The target is a DUF2190 family protein from Pseudomonadota.

Target sequence: MPQFNAEERQGRTAVFTLKADEKVYEGEIGTIDATGVAVAAKAAAGLKAFGRIEQIDGGSVTMKKGCFKYQNSATDGLTVADIGSDCYIEDSCTVCKTATGKSKAGTVFLIEDSAVWVKF

Starting binder sequence: HTMQQVQQEMQRLQQKHQPDMLDMQEMIREARAAGEGEAGVQRAKNRVRVSYEFQYRKIMRKLRALQ

Co-folded model of the target and the binder:
Amino acid sequence: MPQFNAEERQGRTAVFTLKADEKVYEGEIGTIDATGVAVAAKAAAGLKAFGRIEQIDGGSVTMKKGCFKYQNSATDGLTVADIGSDCYIEDSCTVCKTATGKSKAGTVFLIEDSAVWVKF
Amino acid sequence: HTMQQVQQEMQRLQQKHQPDMLDMQEMIREARAAGEGEAGVQRAKNRVRVSYEFQYRKIMRKLRALQ
Repeated sequence: MPQFNAEERQGRTAVFTLKADEKVYEGEIGTIDATGVAVAAKAAAGLKAFGRIEQIDGGSVTMKKGCFKYQNSATDGLTVADIGSDCYIEDSCTVCKTATGKSKAGTVFLIEDSAVWVKF
Repeated sequence: HTMQQVQQEMQRLQQKHQPDMLDMQEMIREARAAGEGEAGVQRAKNRVRVSYEFQYRKIMRKLRALQ
């Protein structure tokens, strides 16, 4: 008898349609909007961070979950006291401490020099 | 990965760099028009630079694995 297991997915990568007229780059924080399409990560509410943008192919964007290094905000920076806490999107490559008007990027895994390891 | 595949990836990165630099210049113009000042200019430059460095490091990691 074949096994009756639900189909398994690695849960690390997914492909999203890029929203029309949006421009994103490999390595940036990968976000989707309320309709489930990929948009540029920005300091705005209502975005869902998935992970790092790994590949862009035509209108498709591959995003990867994991722990990746992003820039720490110069004006609203995270410190070692924030390890384990949520961090927020300041721009497509930068995370910050203050949540107001912004979307969650992930959790702070480590602080290293002026960079933040973000767990997505 | 083969050496030929890695060389092709580097060539593709180099070919795409010029259009990305043009995109960056447009983002800079838009940031200035929107009154974002030097912060907006640096953000535009940073987007393209960080992405290029990320892609370059991926290719170099593959190359080191072959050697």

Every structure and binding outcome here comes from computed models of the interface, not from measurement.

## Trial 1: position 43

Should p.Arg43Leu be avoided? Yes, predicted binding drops. The binder's Arg43, in helix 2, rests against the target's Asp91. Leucine still touches that residue but offers no positive charge to complement it, and the hydrogen bond from binder Asn46 to target Gln71 disappears. Either change could contribute, and the starting design remains the incumbent.

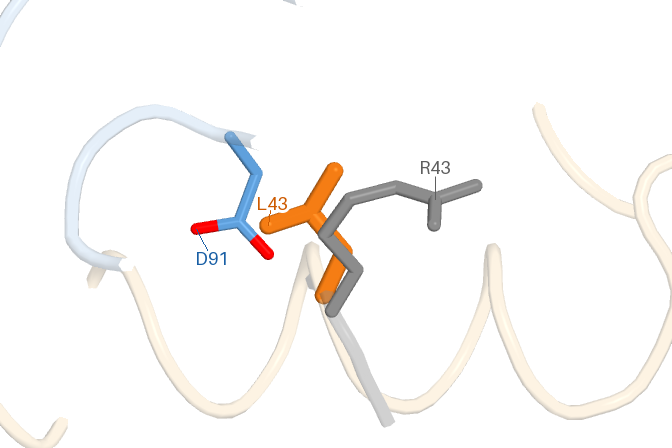
The site of p.Arg43Leu beside target Asp91, with the old side chain in gray, the new one in orange and the target in blue. In every panel, a dashed line is a polar contact in that particular model; the description keeps to bonds found in a majority of the models.

## Trial 2: position 48

Does the p.Val48Ile variant hold on to the target more tightly? Yes, according to the prediction. Both valine and isoleucine at this helix 2 position lie against Tyr25, in a target loop. Binder Asp23 gains a hydrogen bond to that tyrosine, while binder Ser51 stops pressing on it. Isoleucine keeps valine's branched shape and adds a carbon, which may fit the aromatic ring more snugly. This variant becomes the incumbent.

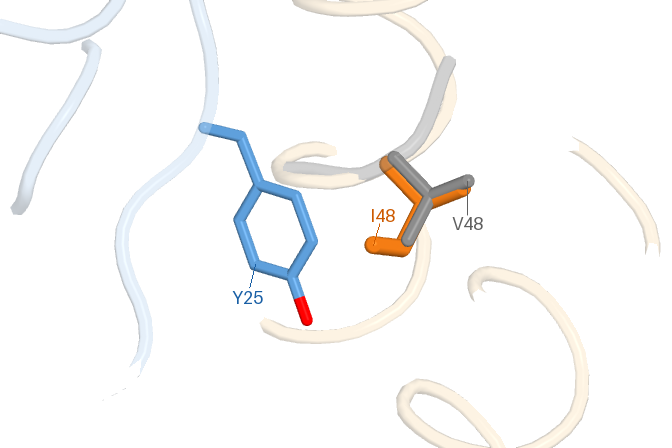
The p.Val48Ile mutation next to target Tyr25.

## Trial 3: positions 23 and 47

Would p.Asp23Glu + p.Arg47Tyr hurt how this binder sticks to the target? Yes, it's predicted to hurt badly, and no reliable bound arrangement emerges. In the incumbent, the binder's Asp23 in helix 1 forms a salt bridge with target Lys23 and a hydrogen bond with Tyr25. Its Arg47 in helix 2 pairs with target Glu28, leans on Tyr25, and hydrogen-bonds to Ser92 and the Lys23 backbone. Tyrosine is unlikely to reproduce that network, but this trial cannot divide the blame. Neither mutation is kept.

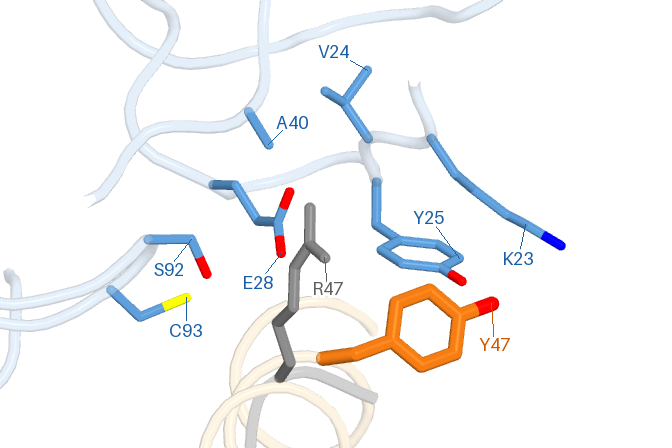
The p.Arg47Tyr mutation among target residues including Lys23, Tyr25, Glu28 and Ser92.

## Trial 4: position 58

If we swap in p.Lys58Arg, does the binder hold onto the target any differently? Not really; the computed hold is about the same. Like lysine, arginine at this helix 2 position makes a salt bridge with target Glu26 and a hydrogen bond to the backbone of target Glu54. One long, positive side chain apparently stands in for the other, and the incumbent keeps Lys58.

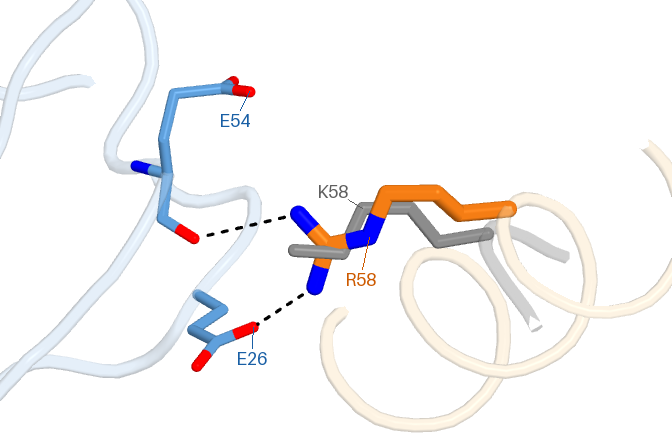
The p.Lys58Arg mutation with target Glu26 and Glu54.

## Trial 5: positions 46 and 51

Should p.Asn46Lys + p.Ser51Met be avoided? Yes, predicted binding falls steeply, and the binder can no longer be placed with confidence. In the incumbent's helix 2, Asn46 hydrogen-bonds to target Gln71, and Ser51 to the backbone of target Glu26. Lysine may be too long for the first job, while methionine is bulkier than serine and lacks its hydroxyl. Either could be responsible, and both are dropped.

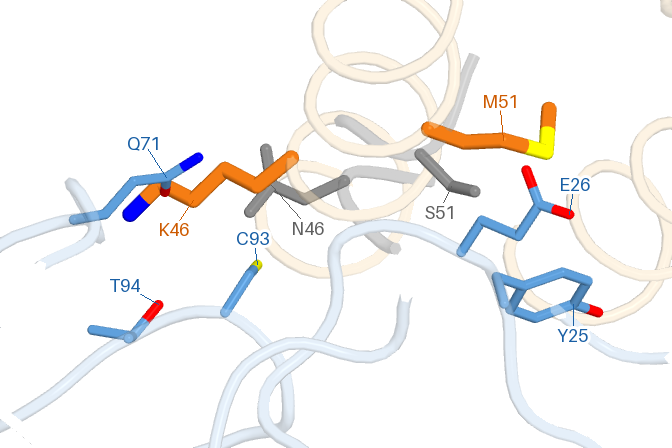
The p.Asn46Lys + p.Ser51Met mutations near target Tyr25, Glu26, Gln71, Cys93 and Thr94.

## Trial 6: position 43

Does p.Arg43Leu give a tighter hold now that the binder carries Ile48? Seemingly not; its modelled grip loosens. Leucine again takes over arginine's contact with target Asp91, but this time the bond from binder Asn46 to target Gln71 survives. That points to position 43 itself, where a positive side chain probably suits the acidic neighbor better than a hydrocarbon does. Arg43 stays.

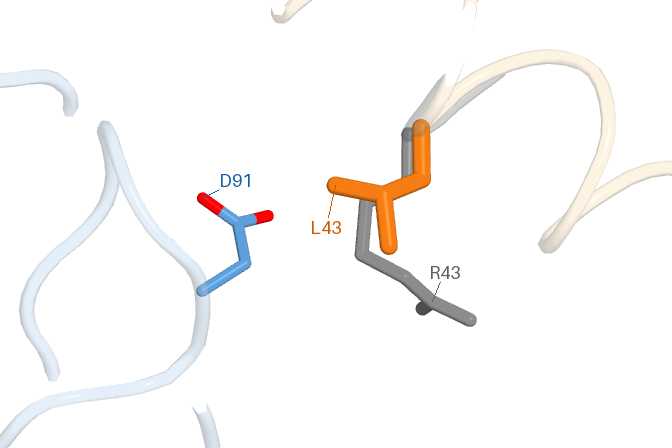
The p.Arg43Leu mutation beside target Asp91.

## Trial 7: positions 49 and 54

Would p.Arg49Tyr + p.Phe54Arg hurt how the binder sticks? Yes, the predicted harm is large, leaving no trustworthy model of the complex. Both sites are in helix 2. The binder's Arg49 only grazes target Gln71, whereas its Phe54 sits against target Glu26, Gly27 and Arg52. Replacing that flat ring with a positive charge next to Arg52 is the more obvious suspect, though the mutations are not tested separately. The incumbent is unchanged.

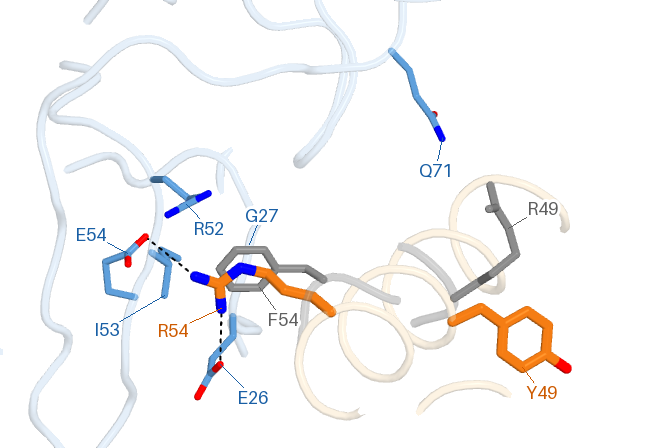
The p.Arg49Tyr + p.Phe54Arg mutations with target Glu26, Gly27, Arg52, Ile53, Glu54 and Gln71.

## Trial 8: position 47

If we swap in p.Arg47Glu, does the binder hold on any differently? Yes, it is predicted to lose much of its hold, and where it sits becomes uncertain. Glutamate would put a negative charge where the binder's arginine pairs with target Glu28. It also cannot donate the hydrogen bonds that arginine makes to target Ser92 and the Lys23 backbone. With nothing else mutated, the loss traces to this position, and Arg47 is retained.

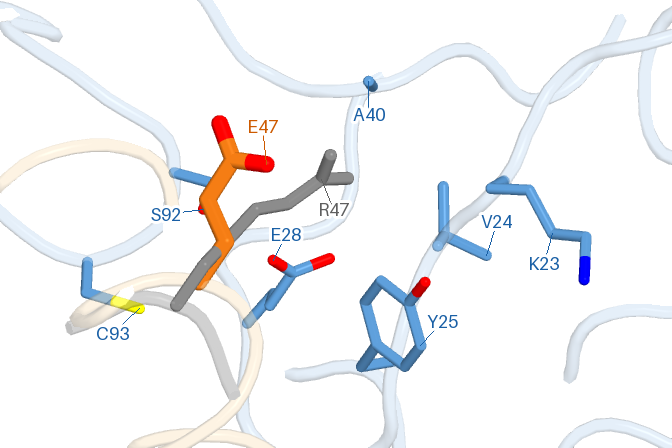
The p.Arg47Glu variant laid onto the incumbent's pose, near target Lys23, Tyr25, Glu28 and Ser92.

## Trial 9: position 54

Should p.Phe54Trp be avoided? Yes, computed binding drops sharply. Tryptophan touches the same target residues as phenylalanine, namely Glu26, Gly27 and Arg52, but binder Lys58 loses its hydrogen bond to the backbone of target Glu54. The larger ring system may fit poorly and nudge this end of helix 2 out of place, although the contacts alone don't account for so big a drop. Phe54 stays.

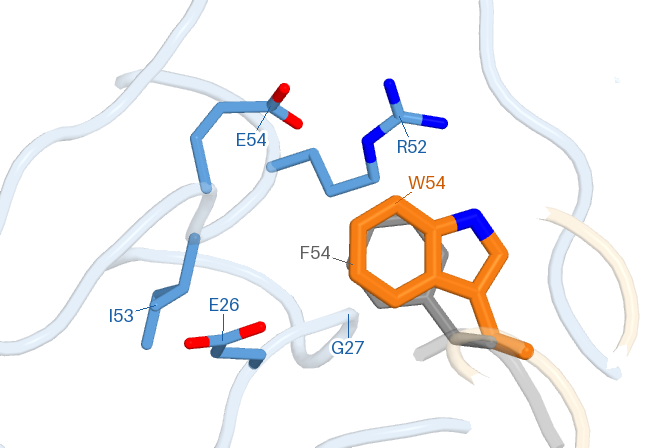
The p.Phe54Trp mutation with target Glu26, Gly27, Arg52, Ile53 and Glu54.

## Trial 10: position 23

Does the p.Asp23Glu variant hold on more tightly? Seemingly not; its grip is predicted to loosen. The binder's glutamate still touches target Lys23, but aspartate's salt bridge to that lysine and its hydrogen bond to Tyr25 are gone. Binder Asp20 also comes away from Tyr25. Since the charge is unchanged, the extra carbon probably carries the carboxylate past its partners. The loss is smaller than in trial 3, suggesting that p.Arg47Tyr adds to the damage there. The incumbent keeps Asp23.

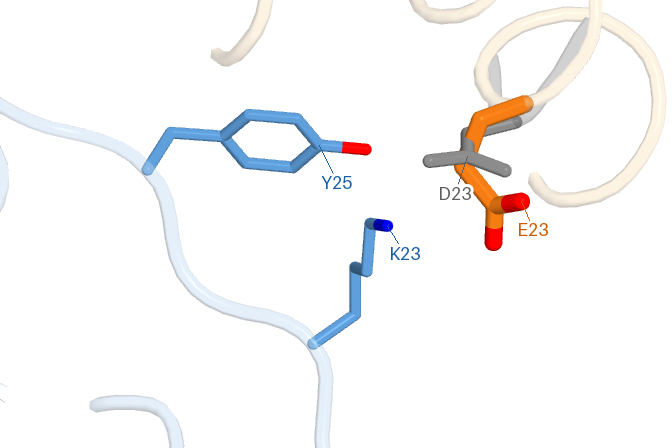
The p.Asp23Glu mutation beside target Lys23 and Tyr25.

## Trial 11: position 51

Would p.Ser51Pro hurt how the binder sticks? Yes, severely in the prediction, which finds no dependable way to dock it. Proline has no hydroxyl to take over serine's hydrogen bond to the backbone of target Glu26. It also tends to kink helices, and here it would interrupt helix 2, which supplies most of the interface. Either effect could explain the result, and Ser51 remains.

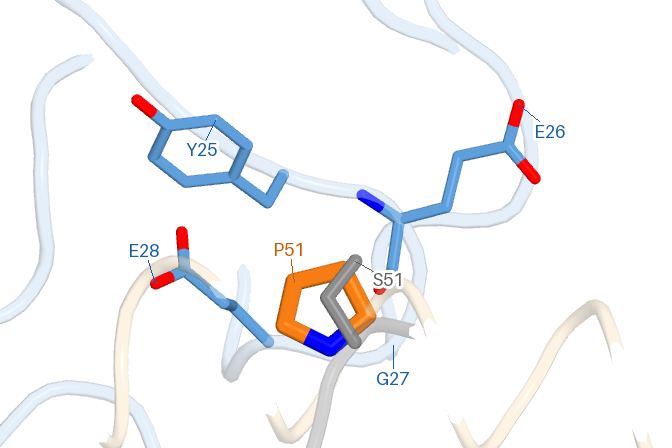
The p.Ser51Pro variant laid onto the incumbent's pose, with target Tyr25, Glu26, Gly27 and Glu28.

## Trial 12: positions 50 and 51

If we swap in p.Val50Leu + p.Ser51Glu, does the binder hold on any differently? Yes, its modelled hold is far weaker, with no convincing bound structure. The binder's Val50 normally nestles against target Cys93, where leucine could be too long. Glutamate at 51 would replace a small hydrogen-bond donor with a negative charge near target Glu26 and Glu28. Crowding and repulsion are both plausible, but the share of each mutation is unknown. Neither is carried forward.

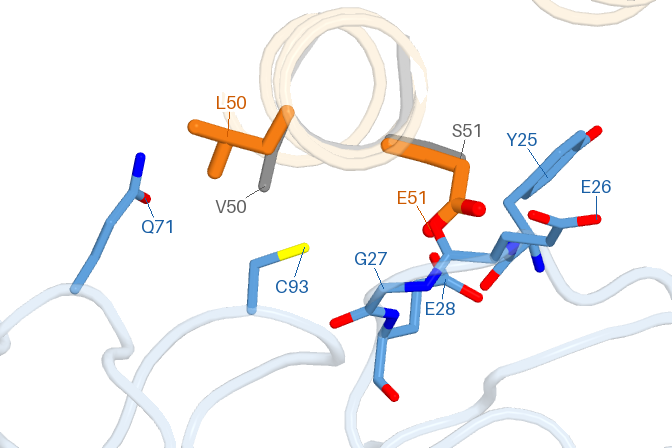
The p.Val50Leu + p.Ser51Glu variant laid onto the incumbent's pose, near target Tyr25, Glu26, Glu28 and Cys93.

## Trial 13: positions 20 and 58

Should p.Asp20Gln + p.Lys58Gln be avoided? Not necessarily; the pair is predicted to be neutral. In helix 1, Asp20 rests on target Tyr25, while Gln20 only brushes Tyr25 and Glu26. Gln58 gives up lysine's links to target Glu26 and the Glu54 backbone, and merely skims Arg52. Meanwhile, binder Lys16 forms a salt bridge with Glu26, and binder Asp23 settles against target Lys23 and Tyr25. These gains may offset the losses. The incumbent stands.

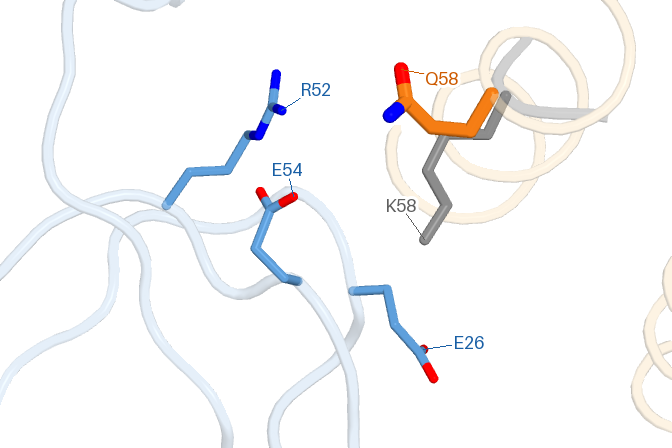
The p.Lys58Gln mutation with target Glu26, Arg52 and Glu54.

## Trial 14: positions 47 and 51

Does the p.Arg47Tyr + p.Ser51Asp variant hold on more tightly? Seemingly not; its predicted grip is much looser, and its position on the target is unresolved. Tyrosine removes the charge that pairs with target Glu28, while aspartate brings an acid to the spot where serine bonds to the target's Glu26 backbone. Both changes look ill suited to this acidic stretch, though neither can be singled out. Both are discarded.

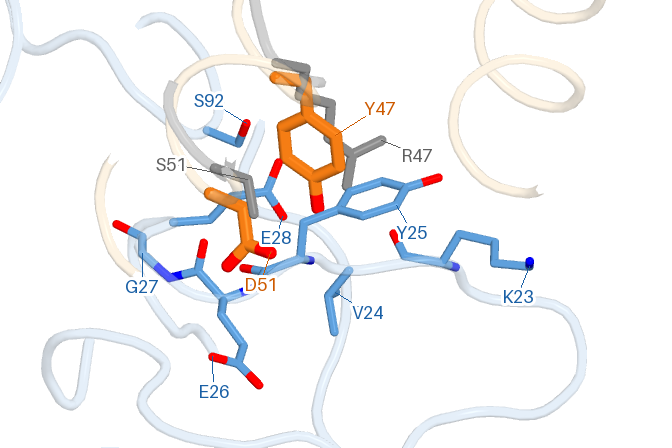
The p.Arg47Tyr + p.Ser51Asp variant laid onto the incumbent's pose, near target Lys23, Tyr25, Glu26, Glu28 and Ser92.

## Trial 15: positions 1 and 19

Would p.His1Gln + p.Pro19Gln hurt how the binder sticks? No, it should help, according to the model. Neither position, one in the binder's N-terminal loop and the other in helix 1, makes lasting contact with the target before or after. The visible change is that binder Asp23 now also presses against target Tyr25. Removing a proline might let helix 1 settle more regularly, but the contacts explain little and neither mutation is tested alone. Both join Ile48 in the new incumbent.

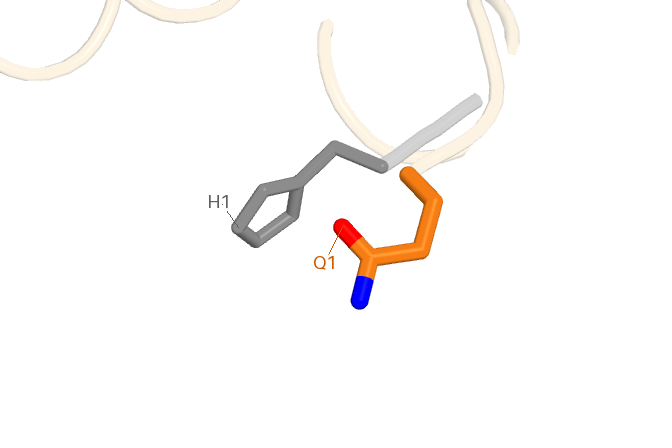
The p.His1Gln mutation, with no target residue close enough to be drawn.

## Trial 16: position 22

If we swap in p.Leu22Gln, does the binder hold on any differently? Not really; the prediction is much as before. Neither leucine nor glutamine at this helix 1 position stays in touch with the target, which probably explains why a polar side chain can replace a hydrophobic one. The incumbent keeps Leu22.

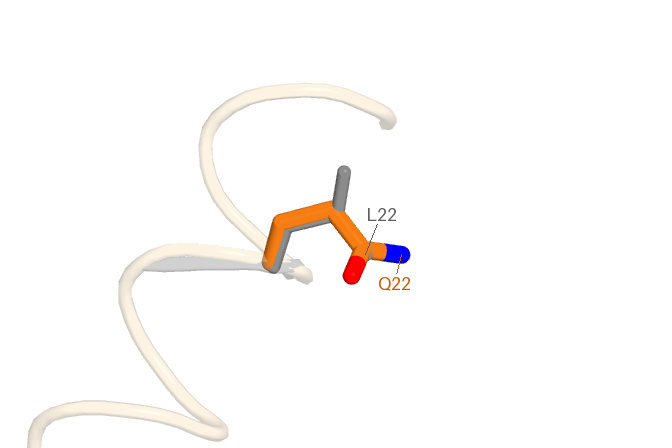
The p.Leu22Gln mutation, with no target residue near enough to appear.

## Trial 17: positions 23 and 48

Should p.Asp23Asn + p.Ile48Leu be avoided? Yes, predicted binding drops greatly, and no credible complex is found. In the incumbent, both of these binder residues lie against target Tyr25. Asparagine matches aspartate's length but lacks the charge for a salt bridge with target Lys23. Leucine branches farther out than isoleucine and may meet the tyrosine ring less well. Either or both could be at fault, so neither is kept.

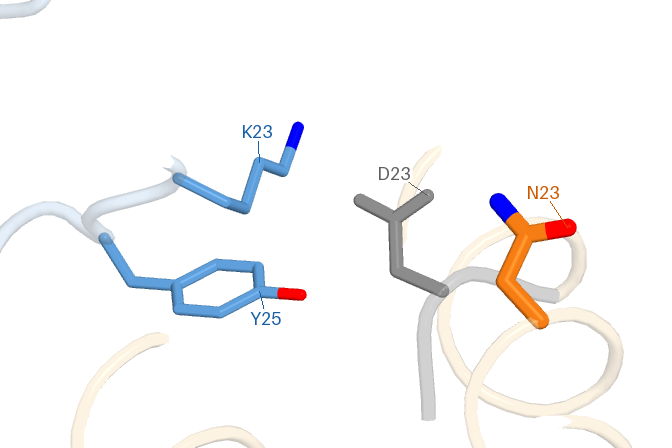
The p.Asp23Asn mutation beside target Lys23 and Tyr25.

## What does this target want from a binder?

The best design overall is the incumbent from trial 15, carrying p.His1Gln + p.Pro19Gln + p.Val48Ile. It is predicted to bind far better than the starting design, with a confidently modelled interface.

Final binder sequence: QTMQQVQQEMQRLQQKHQQDMLDMQEMIREARAAGEGEAGVQRAKNRIRVSYEFQYRKIMRKLRALQ

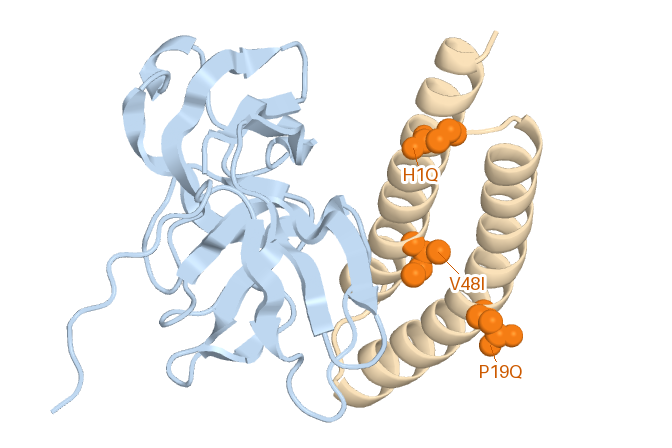
The final complex, with the target in pale blue, the binder in pale orange and the side chains that differ from the start as orange spheres.

The predictions favor a binder that surrounds the target's Tyr25 and satisfies the charges and backbone groups nearby. Binder Asp20, Asp23, Met27, Arg47 and Ile48 all meet that tyrosine. Position 47 does best with arginine, which reaches target Glu28, Ser92 and the Lys23 backbone. Position 23 favors a short acid for target Lys23, and position 48 favors isoleucine over valine.

Along helix 2, the models prefer a small hydroxyl side chain at 51 for the target's Glu26 backbone, phenylalanine at 54 against Glu26, Gly27 and Arg52, and arginine at 43 beside Asp91. Binder Asn46, Val50 and Gln55 add contacts with target Gln71, Cys93 and Glu26, respectively, though none is tested alone. Position 58 is more forgiving, as is position 22, and glutamines at 1 and 19 help as a pair without touching the target.

The predictions argue against an acid at 47, proline at 51, leucine at 43, and even the conservative enlargements to glutamate at 23 and tryptophan at 54. Methionine and acids at 51 are also suspect, although they appear only alongside other mutations.